# Editing a minibinder against ATP synthase subunit delta

The target was ATP synthase subunit delta from Gammaproteobacteria.

Target sequence: MSEYITIARPYAKAVFDLANKNSKSLEEWDSFLSYLSSIVSDSSIVSIIKNRTINYNDKSRMIISFFDNFDTTLDKEISTYFNNFVYVLAYYGRLLCISDVHFVYKQYMNQALGCVDALVKVPCDINSYQKDDIVNSLAKRFDKKVNALFEVEENLLGGFCVKIGDSVLDASIIGNLQSLSSKIML

Starting binder sequence: SEEERRERDLRALRKLRIFLEKAEELREEFKKANGGKSGKEGVKKFIKLALELLRAIMAAEDEEQ

In silico complex, binder last:
């Protein structure tokens, strides 16, 4: 998280309110913000954004050039909103806040869709059946759809670890997950 | 100095304009290779390619004028 998260909240709320009028828009905005986050994380892009001689129109055109005109199935109204959003952020000097805007937006989107994102750290590579078992156990515990990302972390002791939002969950202390953890450790 | 800073900023602006021209060419070539249609994975691939192009342009030494 960064120093920009307080600045990002109003933008994330505004985007969410617009996107939430149409459920398909929620996921399209998530993809769009993900694209922007990837772009503005690049050091060359950051250098250009911080350059005071480059006006906001030039910065906007640069960023838009990375994604504009690619998805022909995308509603033209939504595509226009994406371009306008970039111009607004550039005009107010908020382009570097995009990762925090996406983070807060994702929290709103997941709440509205009844799902959660989970980072699952496992001690070794696991097969798709094991992954499905973990996802199903988490979904049952949280009574929500779980979007899981799996990472191998060889230093884990006693099974796997799950991070959901700010919460860290040790699978060794959860019934169904304890059984699955034992299978992974074998 | 301020004059050196101004010159660095102007070089970056010239490189940005070069990037915009070359990125447009790269986009058209990328679309031709993908049959004129790209989904979200196509956008991700193009972003990666365009960032590599930008990094190369920004790292290049300017010609003495």
């Amino acid at each position: 998280m960064s120093e920009y998260i307080t600045i990002a909240r109003p933008y994330a709320k505004a985007v969410f309110d617009l996107a939430n009028k149409n459920s398909k828009s929620l996921e399209e905005w998530d993809s769009f913000l993900s694209y922007l986050s990837s772009i503005v994380s690049d050091s060359s892009i950051v250098s250009i954004i911080k350059n005071r001689t480059i006006n906001y129109n030039d910065k906007s055109r640069m960023i838009i050039s990375f994604f504009d005109n690619f998805d022909t199935t995308l509603d033209k109204e939504i595509s226009t909103y994406f371009n306008n959003f970039v111009y607004v952020l550039a005009y107010y000097g908020r382009l570097l806040c995009i990762s925090d805007v996406h983070f807060v937006y994702k929290q709103y989107m997941n709440q509205a869709l009844g799902c959660v994102d989970a980072l699952v750290k496992v001690p070794c590579d696991i097969n798709s059946y094991q992954k499905d078992d973990i996802v199903n156990s988490l979904a049952k515990r949280f009574d929500k759809k779980v979007n899981a990302l799996f990472e191998v972390e060889e230093n884990l002791l006693g099974g796997f670890c799950v991070k959901i939002g700010d919460s860290v969950l040790d699978a060794s202390i959860i019934g169904n997950l304890q059984s699955l953890s034992s299978k992974i450790m074998l | 100095s301020e004059e050196e800073r101004r010159e660095r900023d102007l070089r970056a602006l010239r490189k940005l304009r070069i990037f915009l021209e070359k990125a447009e060419e790269l986009r058209e070539e990328f679309k031709k290779a993908n049959g004129g249609k790209s989904g979200k994975e196509g956008v991700k691939k193009f972003i990666k390619l365009a960032l590599e192009l930008l990094r190369a342009i920004m790292a290049a030494e300017d010609e003495e004028q």

All structures and binding outcomes below were computed, and none came from a measurement.

## Trial 1: L54F

Binder L54, on helix 2, lay against target I45 and I48. Following L54F, the target was predicted to be bound better than by the starting design. The phenylalanine kept those contacts and also reached target S44 and M62, so its larger ring probably filled this mostly hydrophobic patch more completely. The edit was carried forward.

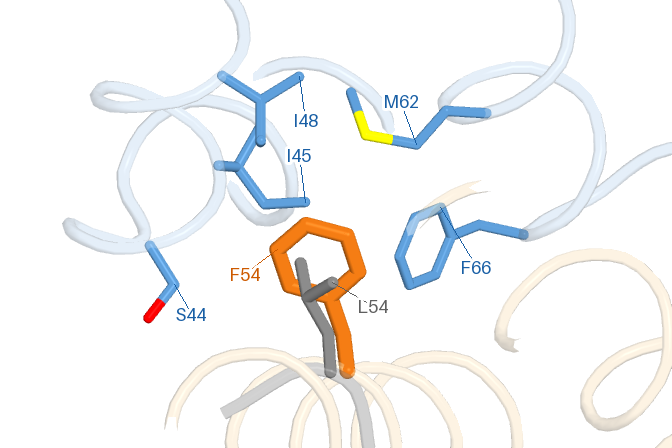
L54F, with the old side chain in gray, the new one in orange, and target S44, I45, I48, M62 and F66 in blue. In every panel, a dashed line is a polar contact in that particular model; the discussion ignores those that don't recur across predictions.

## Trial 2: F46L

Binder F46, also on helix 2, rested against target F66 and F70. From what the model said, F46L likely diminished binding greatly relative to the best design so far. The variant could not be placed on the target with confidence, leaving its contacts unknown. Leucine may have lacked the reach and flat surface needed to meet the target's aromatic rings. F46 stayed.

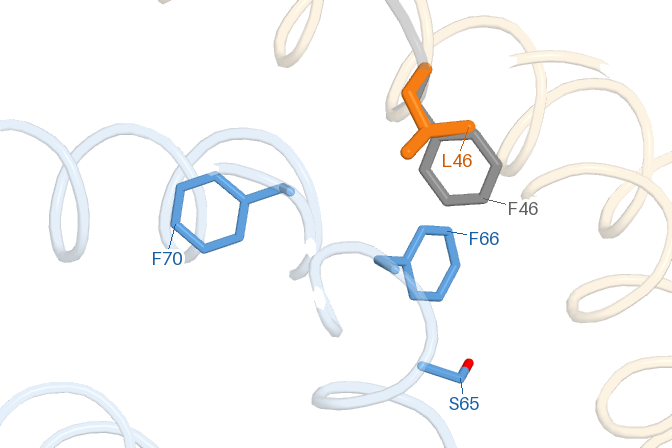
F46L beside target S65, F66 and F70.

## Trial 3: A12E

On helix 1, binder A12 only grazed target I48, N51 and I54. When A12E was introduced, the modelled complex was tighter than with the best design so far. The glutamate formed hydrogen bonds with target S47 and N51 and packed against I48. Nearby, binder D9 lost target T53 and now bonded to N51 through its backbone. The longer side chain probably helped by reaching polar groups that alanine could not engage. A12E was kept.

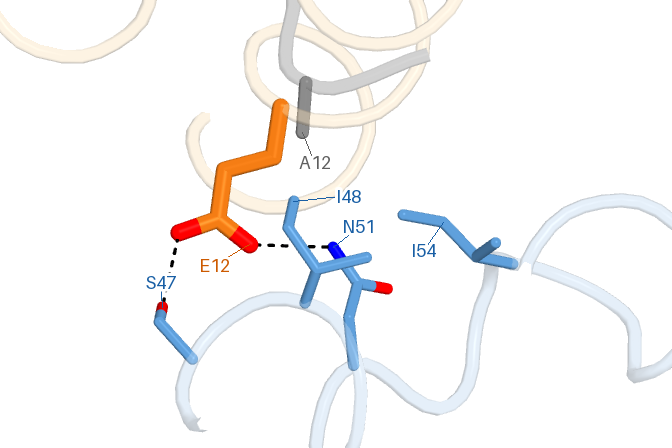
A12E among target S47, I48, N51 and I54.

## Trial 4: L16F+S38A

Binder L16, on helix 1, touched target I54, D58 and M62, while binder S38, in the loop, touched target F70. The predicted interface after L16F+S38A was plausibly much less stable than that of the best design so far. Both new residues kept the old contacts, and F16 added target I48, so the contacts did not explain the decline. The ring may have crowded its site, or the loop may have needed serine, but the effects could not be separated. Both edits were dropped.

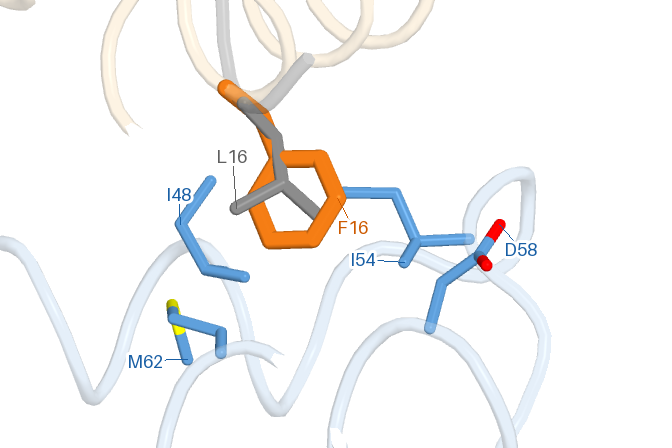
L16F with target I48, I54, D58 and M62.

## Trial 5: R27E+F54W

Binder R27, on helix 1, hydrogen-bonded to the backbone of target S65 and touched F70. Binder F54 sat against target S44, I45, I48 and M62. With R27E+F54W, the binder's predicted hold loosened sharply compared with the best design so far, and no reliable bound arrangement emerged. Glutamate could not replace arginine as a hydrogen-bond donor, and tryptophan may have been too bulky. Either could have been responsible, and neither was kept.

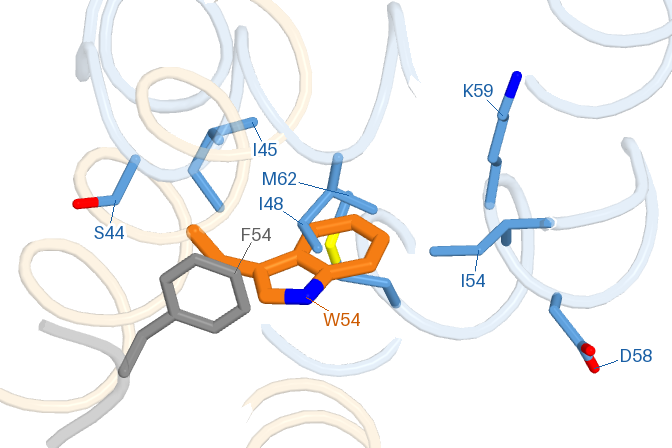
F54W laid onto the earlier design's pose, near target S44, I45, I48 and M62.

## Trial 6: F54R

This time binder F54 alone was changed, putting arginine where the ring had met target S44, I45, I48 and M62. For the F54R variant, the computed strength of binding shrank far below that of the best design so far. The model found no convincing placement for the binder. A charged group was probably costly to bury among these largely nonpolar side chains. F54 remained.

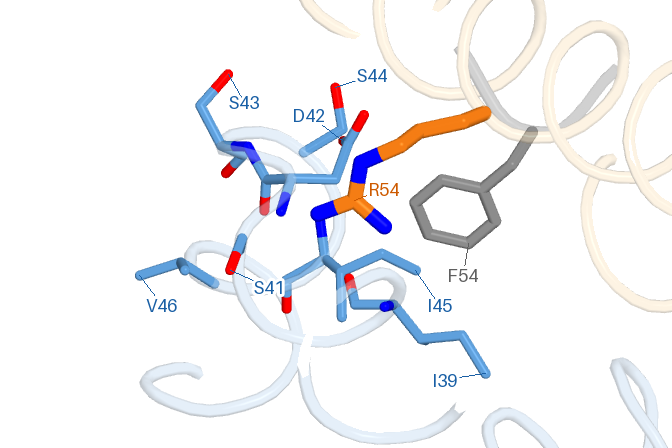
F54R superimposed on the earlier design's pose, with target I39, D42, S44 and I45.

## Trial 7: D9H+K44I

Binder D9, on helix 1, touched target N51 and bonded to it through its own backbone. Binder K44, on helix 2, lay against target Y35. Following D9H+K44I, the target was expected to be bound worse than by the best design so far. H9 lost N51 and merely brushed target T53, I44 still met Y35, and binder K40 lost its hydrogen bond to target S31. The missing polar contacts may have mattered, though neither edit could be singled out. Both were discarded.

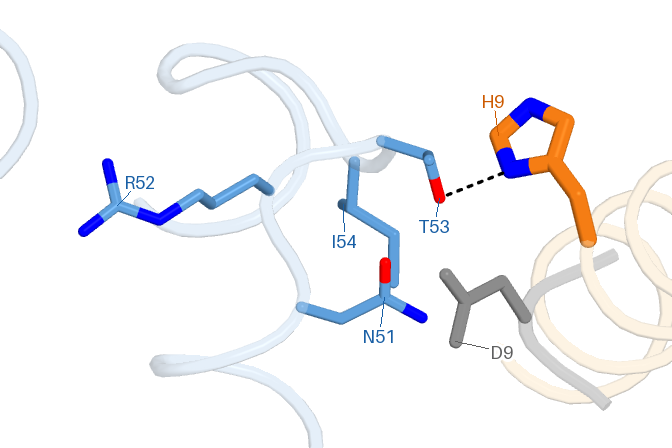
D9H next to target N51, R52, T53 and I54.

## Trial 8: F46M

Methionine replaced binder F46, the ring adjoining target F66 and F70. From what the model said, F46M likely diminished binding relative to the best design so far. M46 made only glancing contact with those residues, and binder R27 also lost touch with F70. Together with the leucine result, this suggested that the site needed an aromatic shape as well as hydrophobicity. F46 was retained.

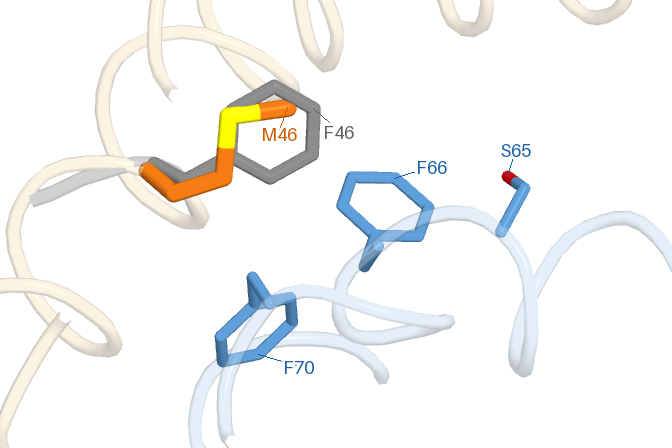
F46M beside target S65, F66 and F70.

## Trial 9: L51E

Binder L51, on helix 2, nestled against target D42, I45 and F66. When L51E was introduced, the predicted complex was far weaker than with the best design so far, and its geometry was uncertain. Glutamate would have brought a negative charge next to target D42 while removing hydrophobic cover from I45 and F66, a likely source of the loss. The edit was rejected.

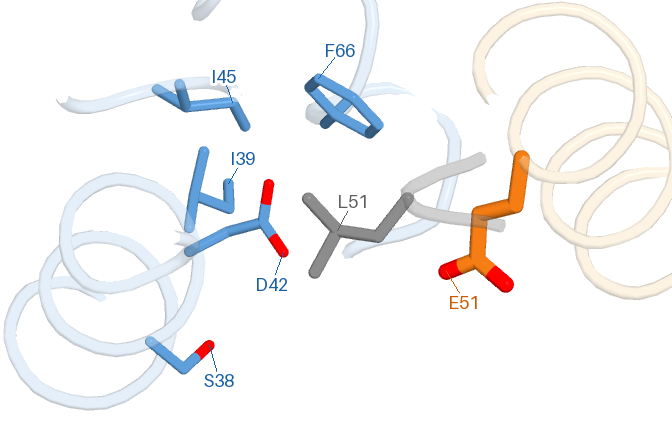
L51E with target S38, I39, D42, I45 and F66.

## Trial 10: L20Y

Binder L20, on helix 1, leaned on target R61. The modelled interface after L20Y was plausibly less stable than that of the best design so far. Tyrosine kept R61, reached target M62 and hydrogen-bonded to the backbone of D58, while binder L16 lost its contact with D58. The large ring may have disturbed neighboring packing by more than its new contacts repaid. L20 stayed.

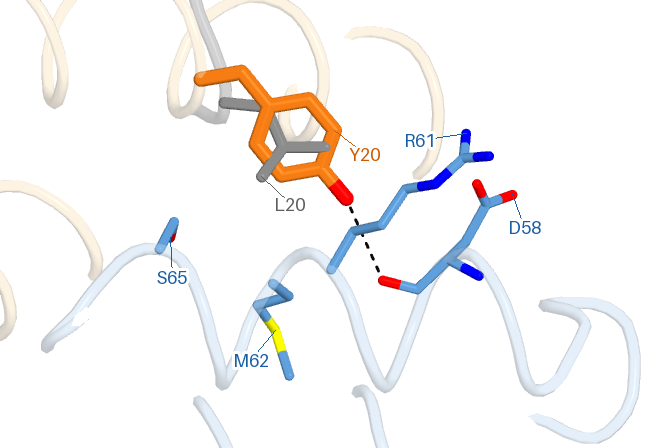
L20Y alongside target D58, R61, M62 and S65.

## Trial 11: K31R+V43T

Binder K31, on helix 1, hydrogen-bonded to the backbone of target N69. Binder V43, on helix 2, touched target Y35, F67 and F70. With K31R+V43T, the binder's predicted hold tightened compared with the best design so far.

R31 bonded to the backbone of target D68, and T43 retained only Y35. Binder R27 and S38 left target F70, with R27 gaining a hydrogen bond to the backbone of F67 and packing against S65 and D68. A better fit along this target loop may have explained the gain, but neither edit was tested alone. Both were carried forward.

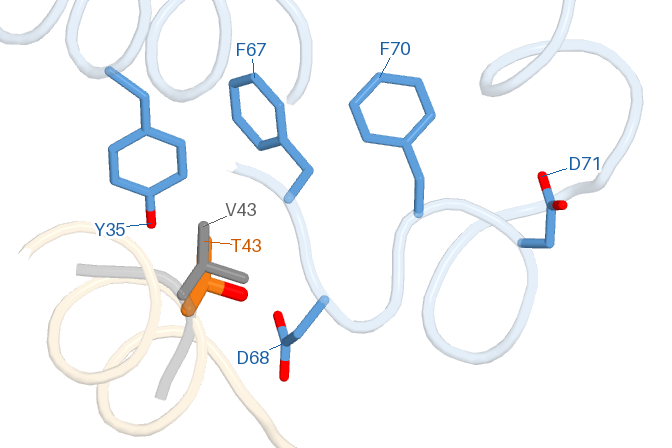
V43T near target Y35, F67, D68, F70 and D71.

## Trial 12: R17K

Binder R17, on helix 1, formed a salt bridge with target D58. For the R17K variant, the predicted strength of binding persisted at about the level of the best design so far. Lysine made the same salt bridge, suggesting that either long, positive side chain could serve here. With no clear gain, R17 was left in place.

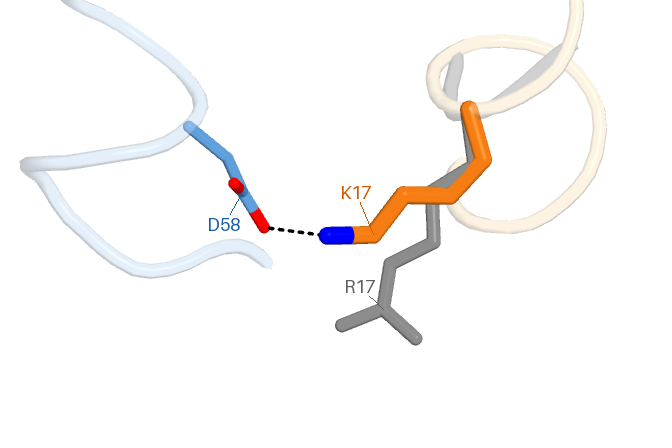
R17K opposite target D58.

## Trial 13: D9E

Binder D9, which touched target N51 and bonded to it through its backbone, was lengthened to glutamate. Following D9E, the target was predicted to be bound about as well as by the best design so far. E9 preserved those contacts and added hydrogen bonds to target T53 and the backbone of R52. Their benefit may have been offset by the cost of shedding water and ordering a longer side chain. D9 was retained.

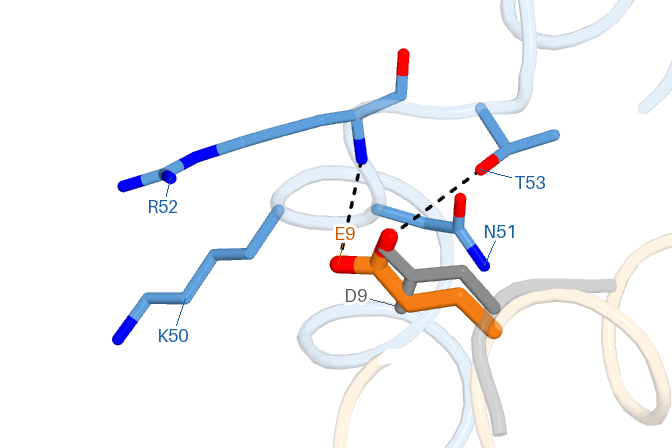
D9E beside target K50, N51, R52 and T53.

## Trial 14: L16Q

Glutamine replaced binder L16, which lay against target I54, D58 and M62. From what the model said, L16Q likely diminished binding severely relative to the best design so far. No dependable pose was obtained. Because glutamine was close to leucine in size, the likelier problem was placing a polar amide against nonpolar I54 and M62. The edit was dropped.

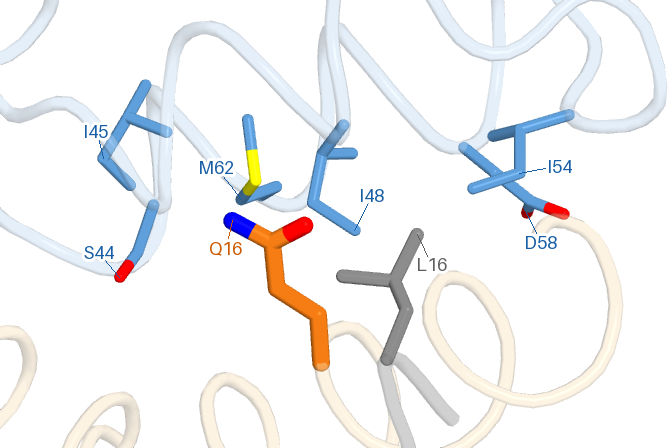
L16Q laid onto the earlier design's pose, among target I48, I54, D58 and M62.

## Trial 15: K37R

Binder K37, in the loop between the helices, had no lasting contact with the target. When K37R was introduced, the computed complex was little different in strength from that of the best design so far. Arginine likewise found no steady partner, which probably explained why this conservative exchange mattered so little. K37 stayed.

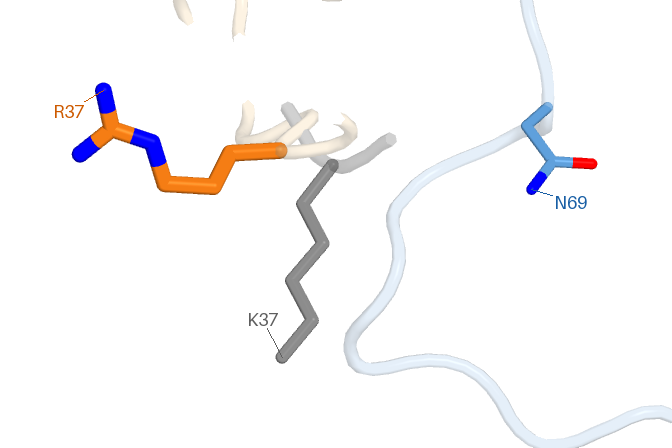
K37R shown with target N69.

## Trial 16: A50F

Binder A50, on helix 2, set its methyl group against target F66. The predicted interface after A50F was plausibly far less stable than that of the best design so far. F50 touched target S65 as well as F66, but binder R27 and R31 lost their hydrogen bonds to the backbones of target F67 and D68, respectively, and binder F30 parted from D68. The ring may have acted as a wedge where only a small residue fitted. A50 was kept.

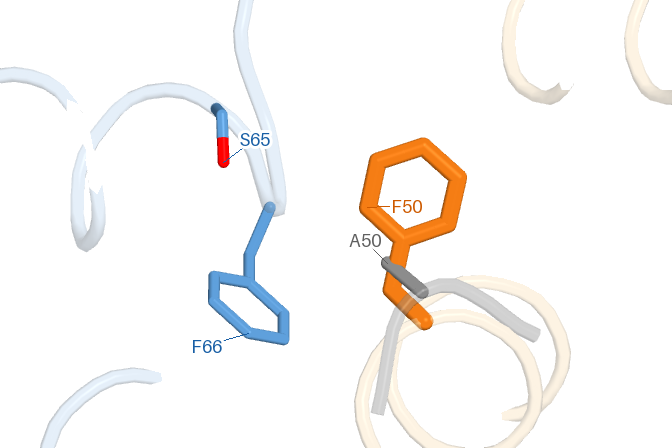
A50F against target S65 and F66.

## Trial 17: L16E

Binder L16, still seated on target I54, D58 and M62, was changed to glutamate. With L16E, the binder's modelled hold loosened greatly compared with the best design so far, and its position on the target could not be established. As with glutamine, a polar group probably suited this hydrophobic site poorly, and repulsion from target D58 may have added to the cost. L16 remained.

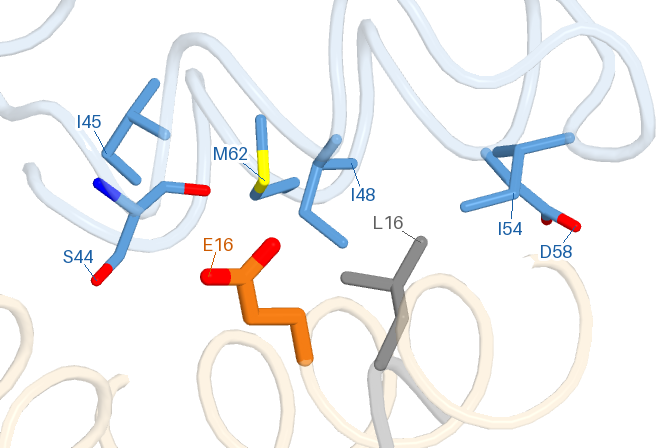
L16E superimposed on the earlier design's pose, with target I48, I54, D58 and M62.

## Trial 18: F54Y

Binder F54 by now contacted target S44, I45, I48, M62 and F66. For the F54Y variant, the expected strength of binding shrank relative to the best design so far. Tyrosine hydrogen-bonded to the backbone of S44 but lost I48. Elsewhere, binder L13 lost target I54, and binder D9 lost its backbone bond to target N51. Accommodating the hydroxyl may have shifted the ring and nearby packing. The edit was not adopted.

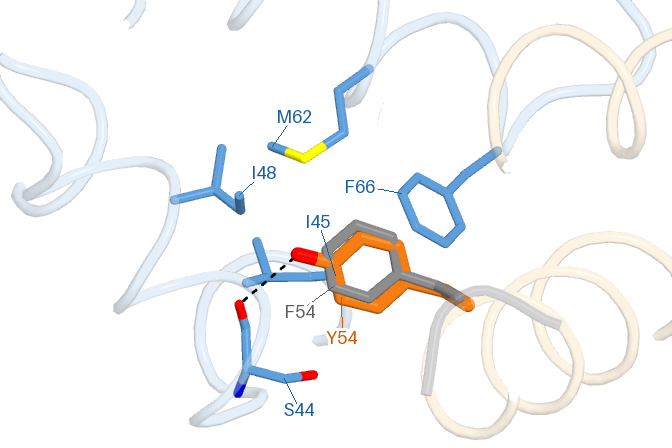
F54Y among target S44, I45, I48, M62 and F66.

## The final design

The best design overall came from trial 11 and carried A12E+K31R+V43T+L54F. It was predicted to bind far better than the starting design, with a confidently modelled interface.

Final binder sequence: SEEERRERDLRELRKLRIFLEKAEELREEFRKANGGKSGKEGTKKFIKLALELFRAIMAAEDEEQ

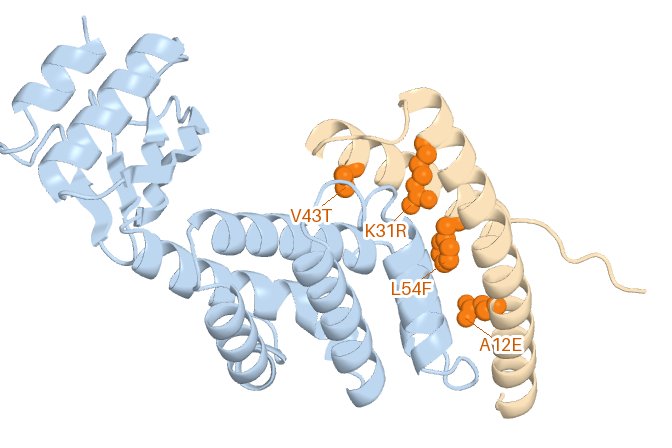
The whole final complex, with the target in pale blue, the binder in pale orange and the side chains that differ from the start as orange spheres.

## What this target wants from a binder

The predictions favored a closely fitted hydrophobic center. Phenylalanine was the best residue tried at binder position 54, against target I45, I48 and M62, and at position 46, beside target F66. Leucine was favored at binder positions 16, 20 and 51, and a small alanine at position 50, facing target F66.

Around that center, the predictions favored polar side chains able to reach a partner: glutamate at binder position 12 for target S47 and N51, and arginine or lysine at 17 for target D58. Binder R27 and R31 engaged the target backbone from S65 to D68, although R31 was shown to help only together with T43, and R27 was never changed alone. Either acidic residue served at binder position 9, and either lysine or arginine at 37.

The predictions disfavored polar or charged replacements at binder positions 16, 51 and 54, loss of the ring at 46, and bulky rings at 20 or 50. Extra contacts alone were a poor guide, since several variants gained them while disturbing existing ones and were predicted to bind less well.